# Fitting a nanobody to the helices of a LysR family regulator

The site considered here, on a LysR family transcriptional regulator from Gammaproteobacteria, is largely helical and mixes glutamates and arginines with nonpolar side chains. A binder must cover the nonpolar patches without leaving nearby charges short of hydrogen-bonding partners. All structures and outcomes below are model predictions, and none has been measured experimentally.

Target sequence: MRDDLNAIPVFVTVVESGNFASAAAILHVTRSAVGKTIARLEARLGVALFQRTTRRQLLTEEGEQFYLQCREALERIREAEETLPARQR

Starting nanobody: QVQLQESGGGLVQAGGSLRLSCATSTHILNFIQVAWFRQAPGKEREFVAVLLWVADYTDYANSVKNRFTISRDNAKNTVYLQMNSLKPEDTAVYYCAARRSYPNDYSPSSFDNWGQGTQVTVSS

Backbone model:
């Protein structure tokens, strides 16, 4: 089992799939691993990305802004990869 | 105000194919998610397909799995639905839907932007 997930793709996958369990299924890891990765990310950033309400994993305002920035960055990396000559062959 | 416009619908014989397009008036990445829904006469609007941006993960209703493919072209701000091996049961108005807020699931109530729809009619 992977002990160290890249936090940014994990966070973005949680947002886009709607919950931690769906993200875990997509990423082929446990829900606990997703939760720990998100918690470490929030600690590193010094902000909460998800609201700490009961069972809902709603984004904070900071979480929404961070998601948009992360998605843009990852999409630019994807676009760069697609322009490489080897991929166009 | 975001505008979604479906196109590509029409009449096709069973076994045939169509490709639907959903063009947006804004950059496609301004949404968290874009999905296709359909509504047959006398039935509720139902989920068809969804595409997640970063993971390139796709998901489909069981009834269309392996026959329909959702895809995107970011440069054209367009999401597509390729529909193959069409059946009369696929006859419906097809809607493109999008959301900018954190999603809870793929239900129609989770999407806050909708196109006008495009009719697909599959004759036997």
């Amino acid at each position: 089992m992977r002990d160290d997930l890249n936090a940014i793709p994990v966070f973005v996958t949680v947002v886009e799939s709607g919950n931690f369990a769906s993200a875990a299924a997509i990423l082929h890891v446990t829900r606990s691993a997703v939760g720990k990765t998100i918690a470490r990310l929030e600690a590193r950033l010094g902000v909460a990305l998800f609201q700490r309400t009961t069972r809902r994993q709603l984004l904070t305002e900071e979480g929404e802004q961070f998601y948009l920035q992360c998605r843009e960055a990852l999409e630019r990396i994807r676009e760069a990869e697609e322009t490489l000559p080897a991929r166009q062959r | 105000q975001v505008q979604l416009q479906e196109s590509g619908g029409g009449l096709v014989q069973a076994g045939g194919s169509l490709r639907l397009s959903c063009a947006t008036s804004t950059h496609i990445l301004n949404f968290i998610q874009v999905a296709w829904f359909r509504q047959a006469p006398g039935k509720e609007r139902e989920f068809v397909a969804v595409l997640l941006w970063v993971a390139d993960y796709t998901d489909y209703a069981n009834s269309v799995k392996n026959r329909f493919t959702i895809s995107r072209d970011n440069a054209k701000n367009t999401v597509y639905l390729q529909m193959n091996s069409l059946k009369p049961e696929d006859t419906a108005v097809y809607y493109c839907a999008a959301r900018r807020s954190y999603p809870n699931d793929y239900s129609p109530s989770s999407f806050d932007n909708w196109g006008q729809g495009t009719q697909v009619t599959v004759s036997s």

Numbering is sequential along each chain, not by an antibody scheme. In each round a script makes substitutions in the running best, initially the starting nanobody. Target residues are labelled as such; all others belong to the binder.

## The CDR loops around target E16

Round 1 makes L52N+D56Y in CDR2, and the modelled interaction gets weaker. L52 originally rests against target E16 and S17, while D56 forms a salt bridge with target R78. The variant cannot be placed reliably, but a more polar residue at 52 and a bulky, uncharged ring at 56 could each disturb the fit.

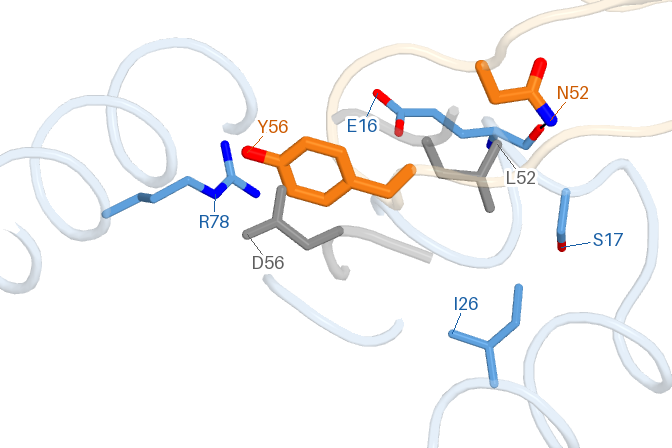
L52N+D56Y near target E16, S17, I26 and R78, with old side chains gray, new ones orange and target residues blue. In every panel, a dashed line is a polar contact in that particular model; the text goes by what most predictions agree on, which may be fewer bonds.

In round 2, W53E+V54Y has a negative predicted effect. Both CDR2 positions start with backbone hydrogen bonds to target E16, and V54 also nestles among target V12, R71 and L74. No dependable pose emerges. Glutamate may repel that target carboxylate, and tyrosine may be too large.

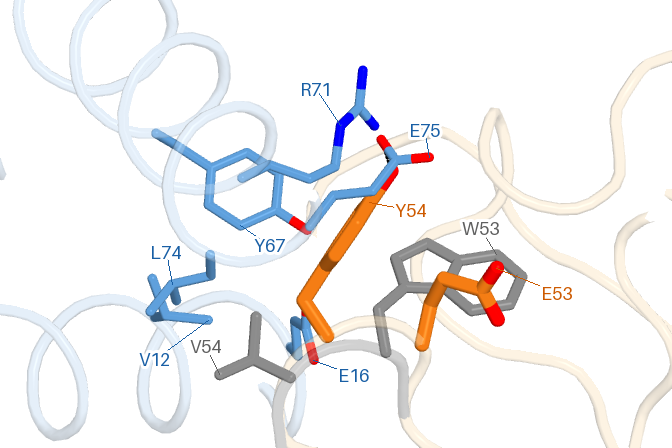
W53E+V54Y beside target V12, E16, R71 and L74.

Round 3, L29Q+L52Y+Y102H, is expected to reduce affinity. It alters all three CDRs: L29 contacts target R71, L52 meets target E16 and S17, and Y102 lies against target V15, G18 and L59. Histidine offers less nonpolar surface than tyrosine, but with the binding mode uncertain, no single cause can be identified.

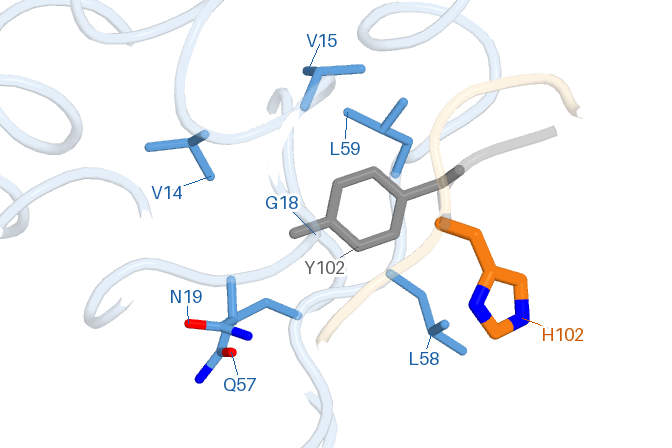
Y102H laid onto the earlier pose, near target V15, G18 and L59.

With Y57L+N104D in round 4, the modelled interaction gets stronger, and this becomes the running best. In CDR2, leucine keeps tyrosine's contact with target I26. In CDR3, N104 only grazes the surface, whereas D104 forms a salt bridge with target R56 and a backbone hydrogen bond with target N19. Charge pairing plausibly helps, although the pose also shifts, moving V54 from target R71 and L74 toward target P9 and T13.

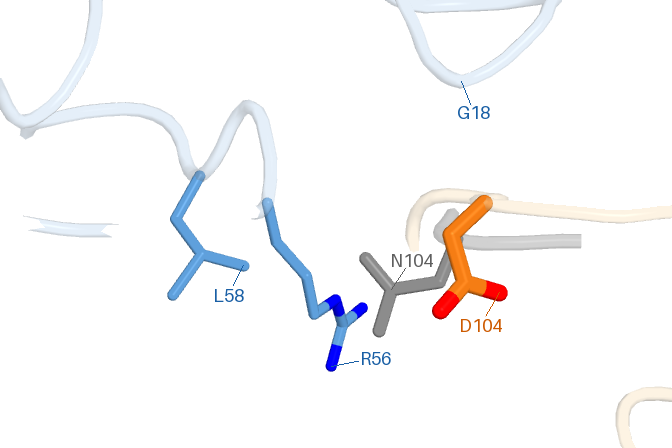
N104D beside target G18, R56 and L58.

Round 5 introduces V54A+D56G, which is expected to enhance affinity greatly and is carried forward. A54 trades valine's contacts for one with target R71, and its backbone now hydrogen-bonds to both target E16 and R78. G56 gives up the salt bridge to target R78, while the A55 backbone gains a bond to target E16 and L57 reaches target T13. Together, the smaller residues seem to let the main chain of CDR2 approach the target's charged groups.

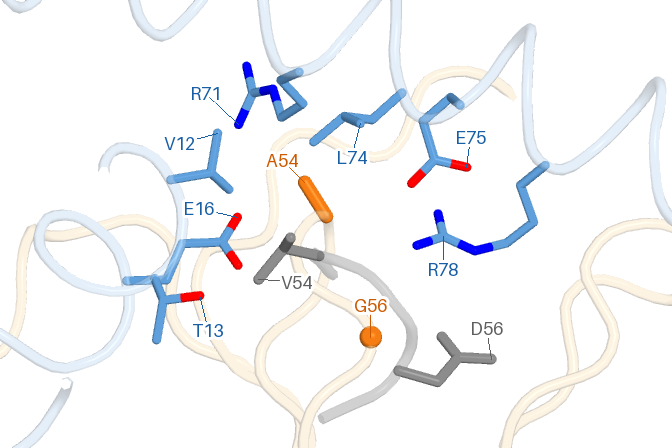
V54A+D56G among target V12, T13, E16, R71 and R78.

## The flanks of CDR2 and its neighbouring loops

For round 6, L29G+L52M+T58G leaves predicted affinity about the same, so the running best stands. Methionine preserves the contacts with target E16 and S17 and extends to target I26, but L57 loses target T13. Positions 29 and 58 hardly engage the target before or after, which may explain why glycine is tolerated.

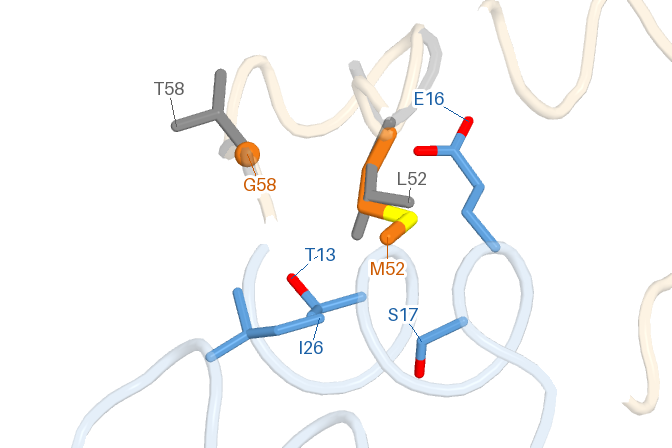
L52M+T58G near target T13, E16, S17 and I26.

The predicted effect of L29S+D105G in round 7 is neutral, and the pair is not adopted. In CDR1, serine loses a marginal contact with target R71; in CDR3, glycine gains an equally marginal one with target S17.

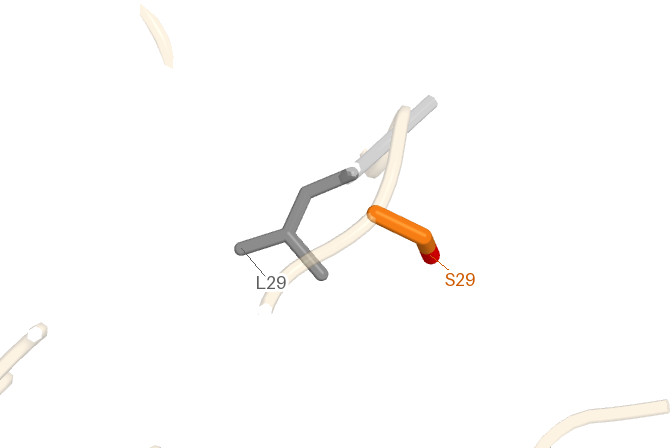
L29S, with no target residue close enough to be drawn.

Round 8 tests N30P+D104E, and the modelled interaction gets much weaker. N30 only skims target R71, whereas D104 holds the salt bridge to target R56. The variant has no credible placement. Glutamate keeps the charge but may be too long, or proline may distort CDR1.

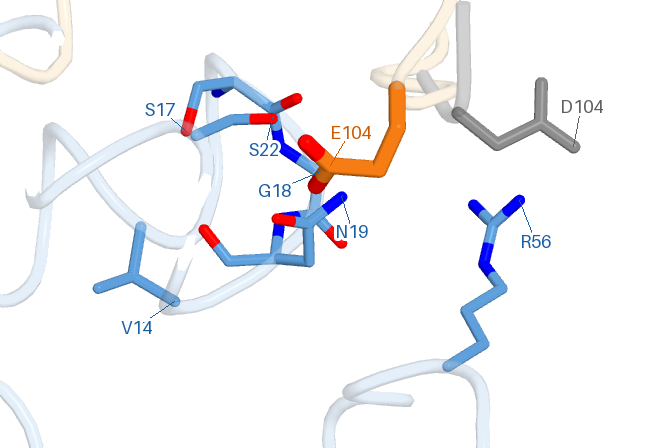
D104E laid onto the earlier pose, near target G18, N19 and R56.

In round 9, A54F+L57Y is expected to reduce affinity sharply. F54 retains the backbone bonds and adds contact with target E75, but Y57 touches only target I26, where leucine also reaches target T13 and L27. The pose shifts, and Y102 loses its hydrogen bond to target E64, although R100 gains a salt bridge there. The two rings probably displace the binder from a closer fit.

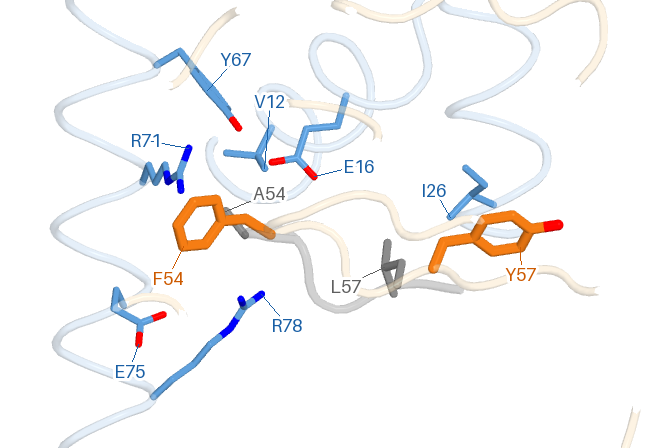
A54F+L57Y near target E16, I26, R71, E75 and R78.

Round 10, F31M+D59S, has a strongly negative predicted effect. F31 in CDR1 only brushes target R71, as D59 in CDR2 does target I26. Such faint contacts do not explain why the variant lacks a reliable pose; either residue might support loop shape.

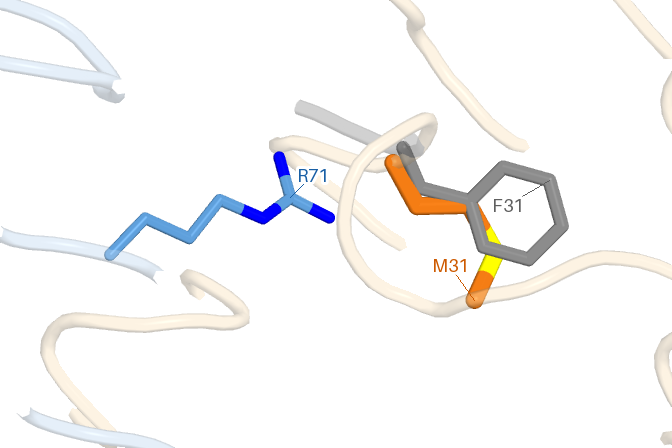
F31M near target R71.

The modelled interaction gets far weaker with A54E+Y106L in round 11. A54 bonds through its backbone to target E16 and R78, while Y106 in CDR3 has no lasting target contact. The variant's placement is uncertain. A long acidic side chain could crowd and repel target E16, though losing the tyrosine may also unsettle CDR3.

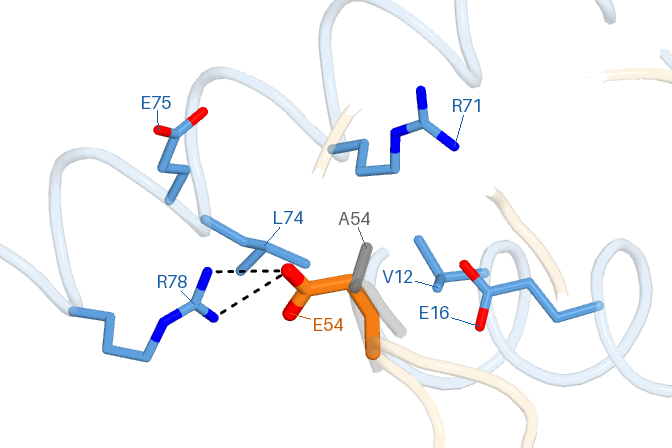
A54E among target E16, R71, E75 and R78.

Round 12 makes Q33N+L57V and is expected to reduce affinity substantially. Asparagine keeps the CDR1 hydrogen bond to the backbone of target E16, but valine, like tyrosine earlier, contacts only target I26. I32 also loses target Y67, and L52 loses target S17. Despite some new contacts elsewhere, the shorter pair appears to seat the loops less well.

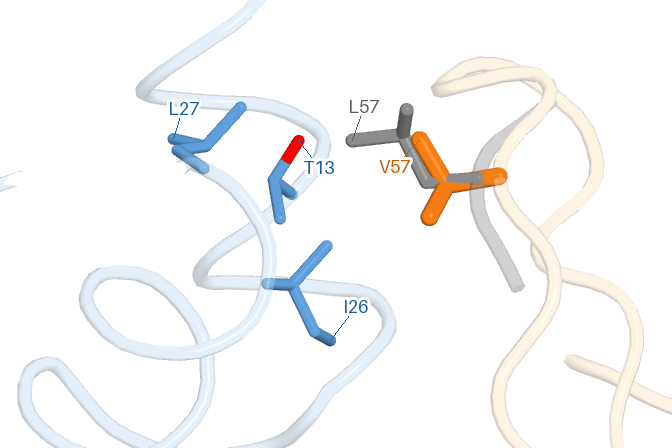
L57V beside target T13, I26 and L27.

In round 13, the predicted effect of L29S+W53I+D105G is positive, giving a new running best. I53 keeps the backbone bond to target E16 and adds one to target R78. S29 now meets target E75, framework N74 hydrogen-bonds to target E82, and G105 grazes target S17. Since L29S+D105G was neutral on the same background, W53I makes the difference in this combination, perhaps because a smaller side chain lets the loop settle closer.

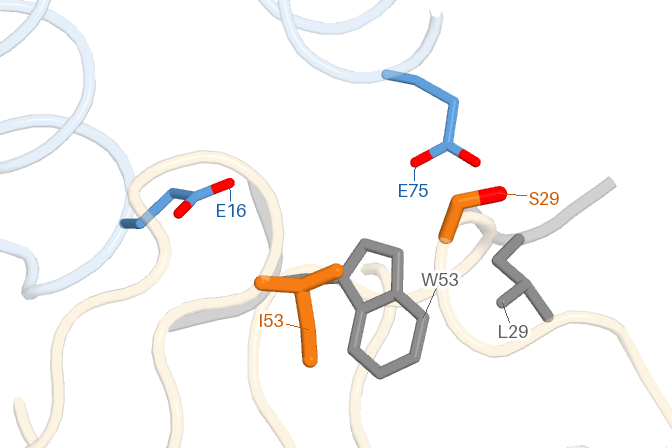
W53I+L29S near target E16 and E75.

## CDR1 and CDR3 beside target E16 and S17

With Q33T+R100S in round 14, the modelled interaction gets weaker. Threonine loses glutamine's hydrogen bond to the backbone of target E16, probably for lack of reach, and P103 loses target S17. Neither residue at 100 holds a stable target contact, so any contribution from R100S is likely indirect.

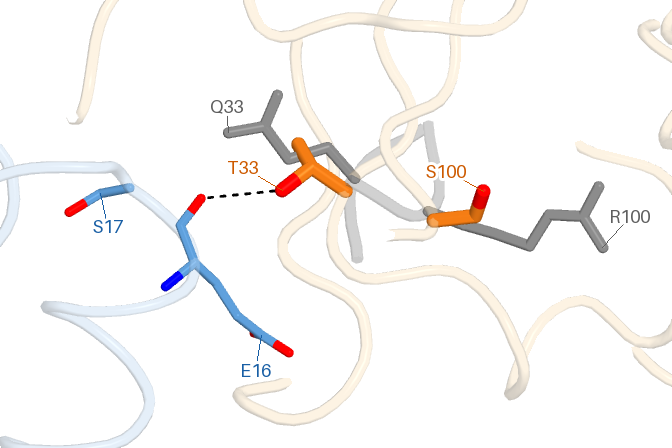
Q33T+R100S near target E16 and S17.

Round 15, P103G+S110E, is expected to reduce affinity. P103 sits against target E16 and S17, whereas glycine only skirts target S17 and G18. Position 110 stays off the interface, and a new hydrogen bond from D104 to target N19 does not compensate. Proline probably supplies both contact surface and rigidity to CDR3.

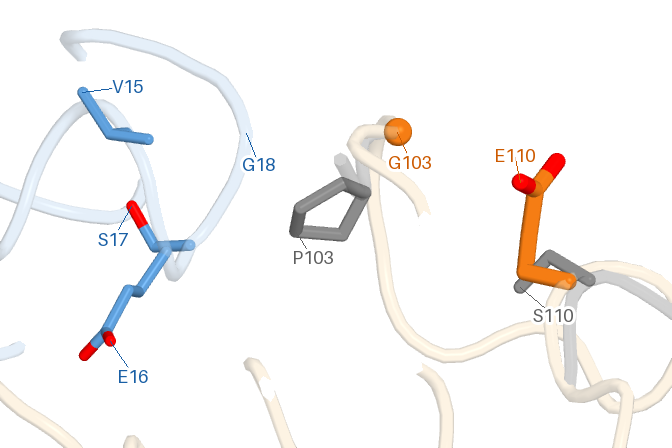
P103G+S110E near target V15, E16, S17 and G18.

The predicted effect of P103G+S109E+S110E in round 16 is negative. Neither new CDR3 glutamate finds a steady target partner, and G103 again forfeits proline's packing, although A55 gains contact with target T13.

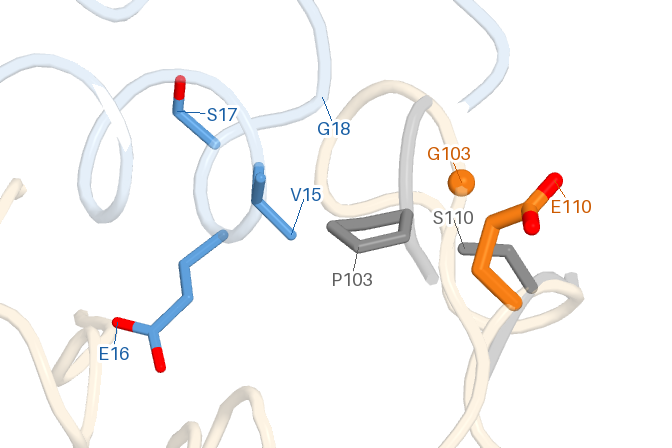
P103G+S110E from round 16, near target E16, S17 and G18.

Round 17 combines F31L+P103G+Y106F, and the modelled interaction gets much weaker. F106 gains packing against target S17, S22 and I26, and L52 reaches target I26, but G103 merely grazes target G18. Position 31 has no stable target contact in either form. Proline's loss recurs here, though the contacts do not explain the larger decline.

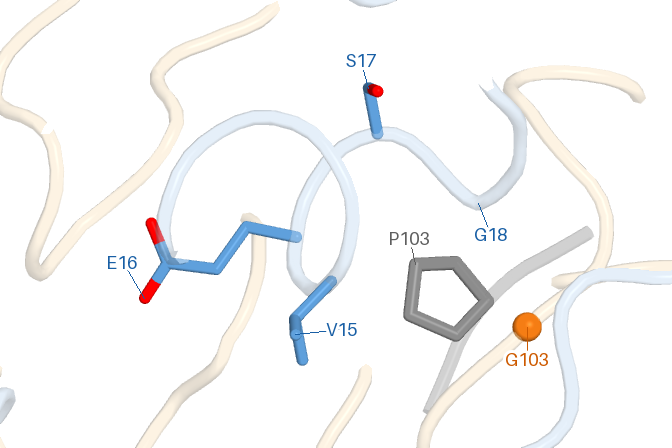
P103G near target V15, E16, S17 and G18.

## The assembled interface

The best design overall comes from round 13 and carries L29S+W53I+V54A+D56G+Y57L+N104D+D105G. Its interface is confidently modelled, and its predicted binding is far stronger than that of the starting nanobody.

Final nanobody: QVQLQESGGGLVQAGGSLRLSCATSTHISNFIQVAWFRQAPGKEREFVAVLLIAAGLTDYANSVKNRFTISRDNAKNTVYLQMNSLKPEDTAVYYCAARRSYPDGYSPSSFDNWGQGTQVTVSS

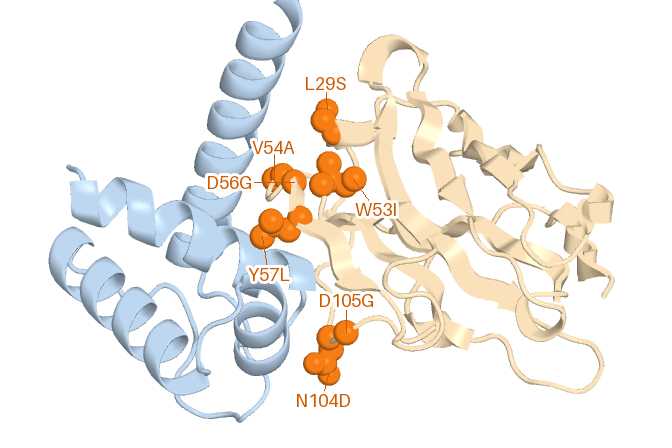
The final complex, with the target pale blue, the binder pale orange and side chains that differ from the start as orange spheres.

The predictions favor a compact CDR2 whose backbone does the polar work: positions 53 to 55 bond to target E16, and 53 and 54 also to target R78. Isoleucine at 53, alanine at 54 and glycine at 56 suit this arrangement. Leucine at 57 spans target T13, I26 and L27, while leucine or methionine at 52 covers target E16 and S17.

Around this core, the predictions favor glutamine at 33 to reach the backbone of target E16, tyrosine at 102 against target V15, L59, E64 and Y67, and proline at 103. Aspartate at 104 stays beside target R56, although the final model shows packing there rather than a salt bridge. Positions 29 and 105 tolerate small residues.

Substitutions to avoid are aromatic or acidic residues at 54, tyrosine or valine at 57, shorter side chains at 33, glycine at 103 and replacement of F31. Each accompanies weaker predicted binding, though always alongside other substitutions, so its individual cost remains an inference.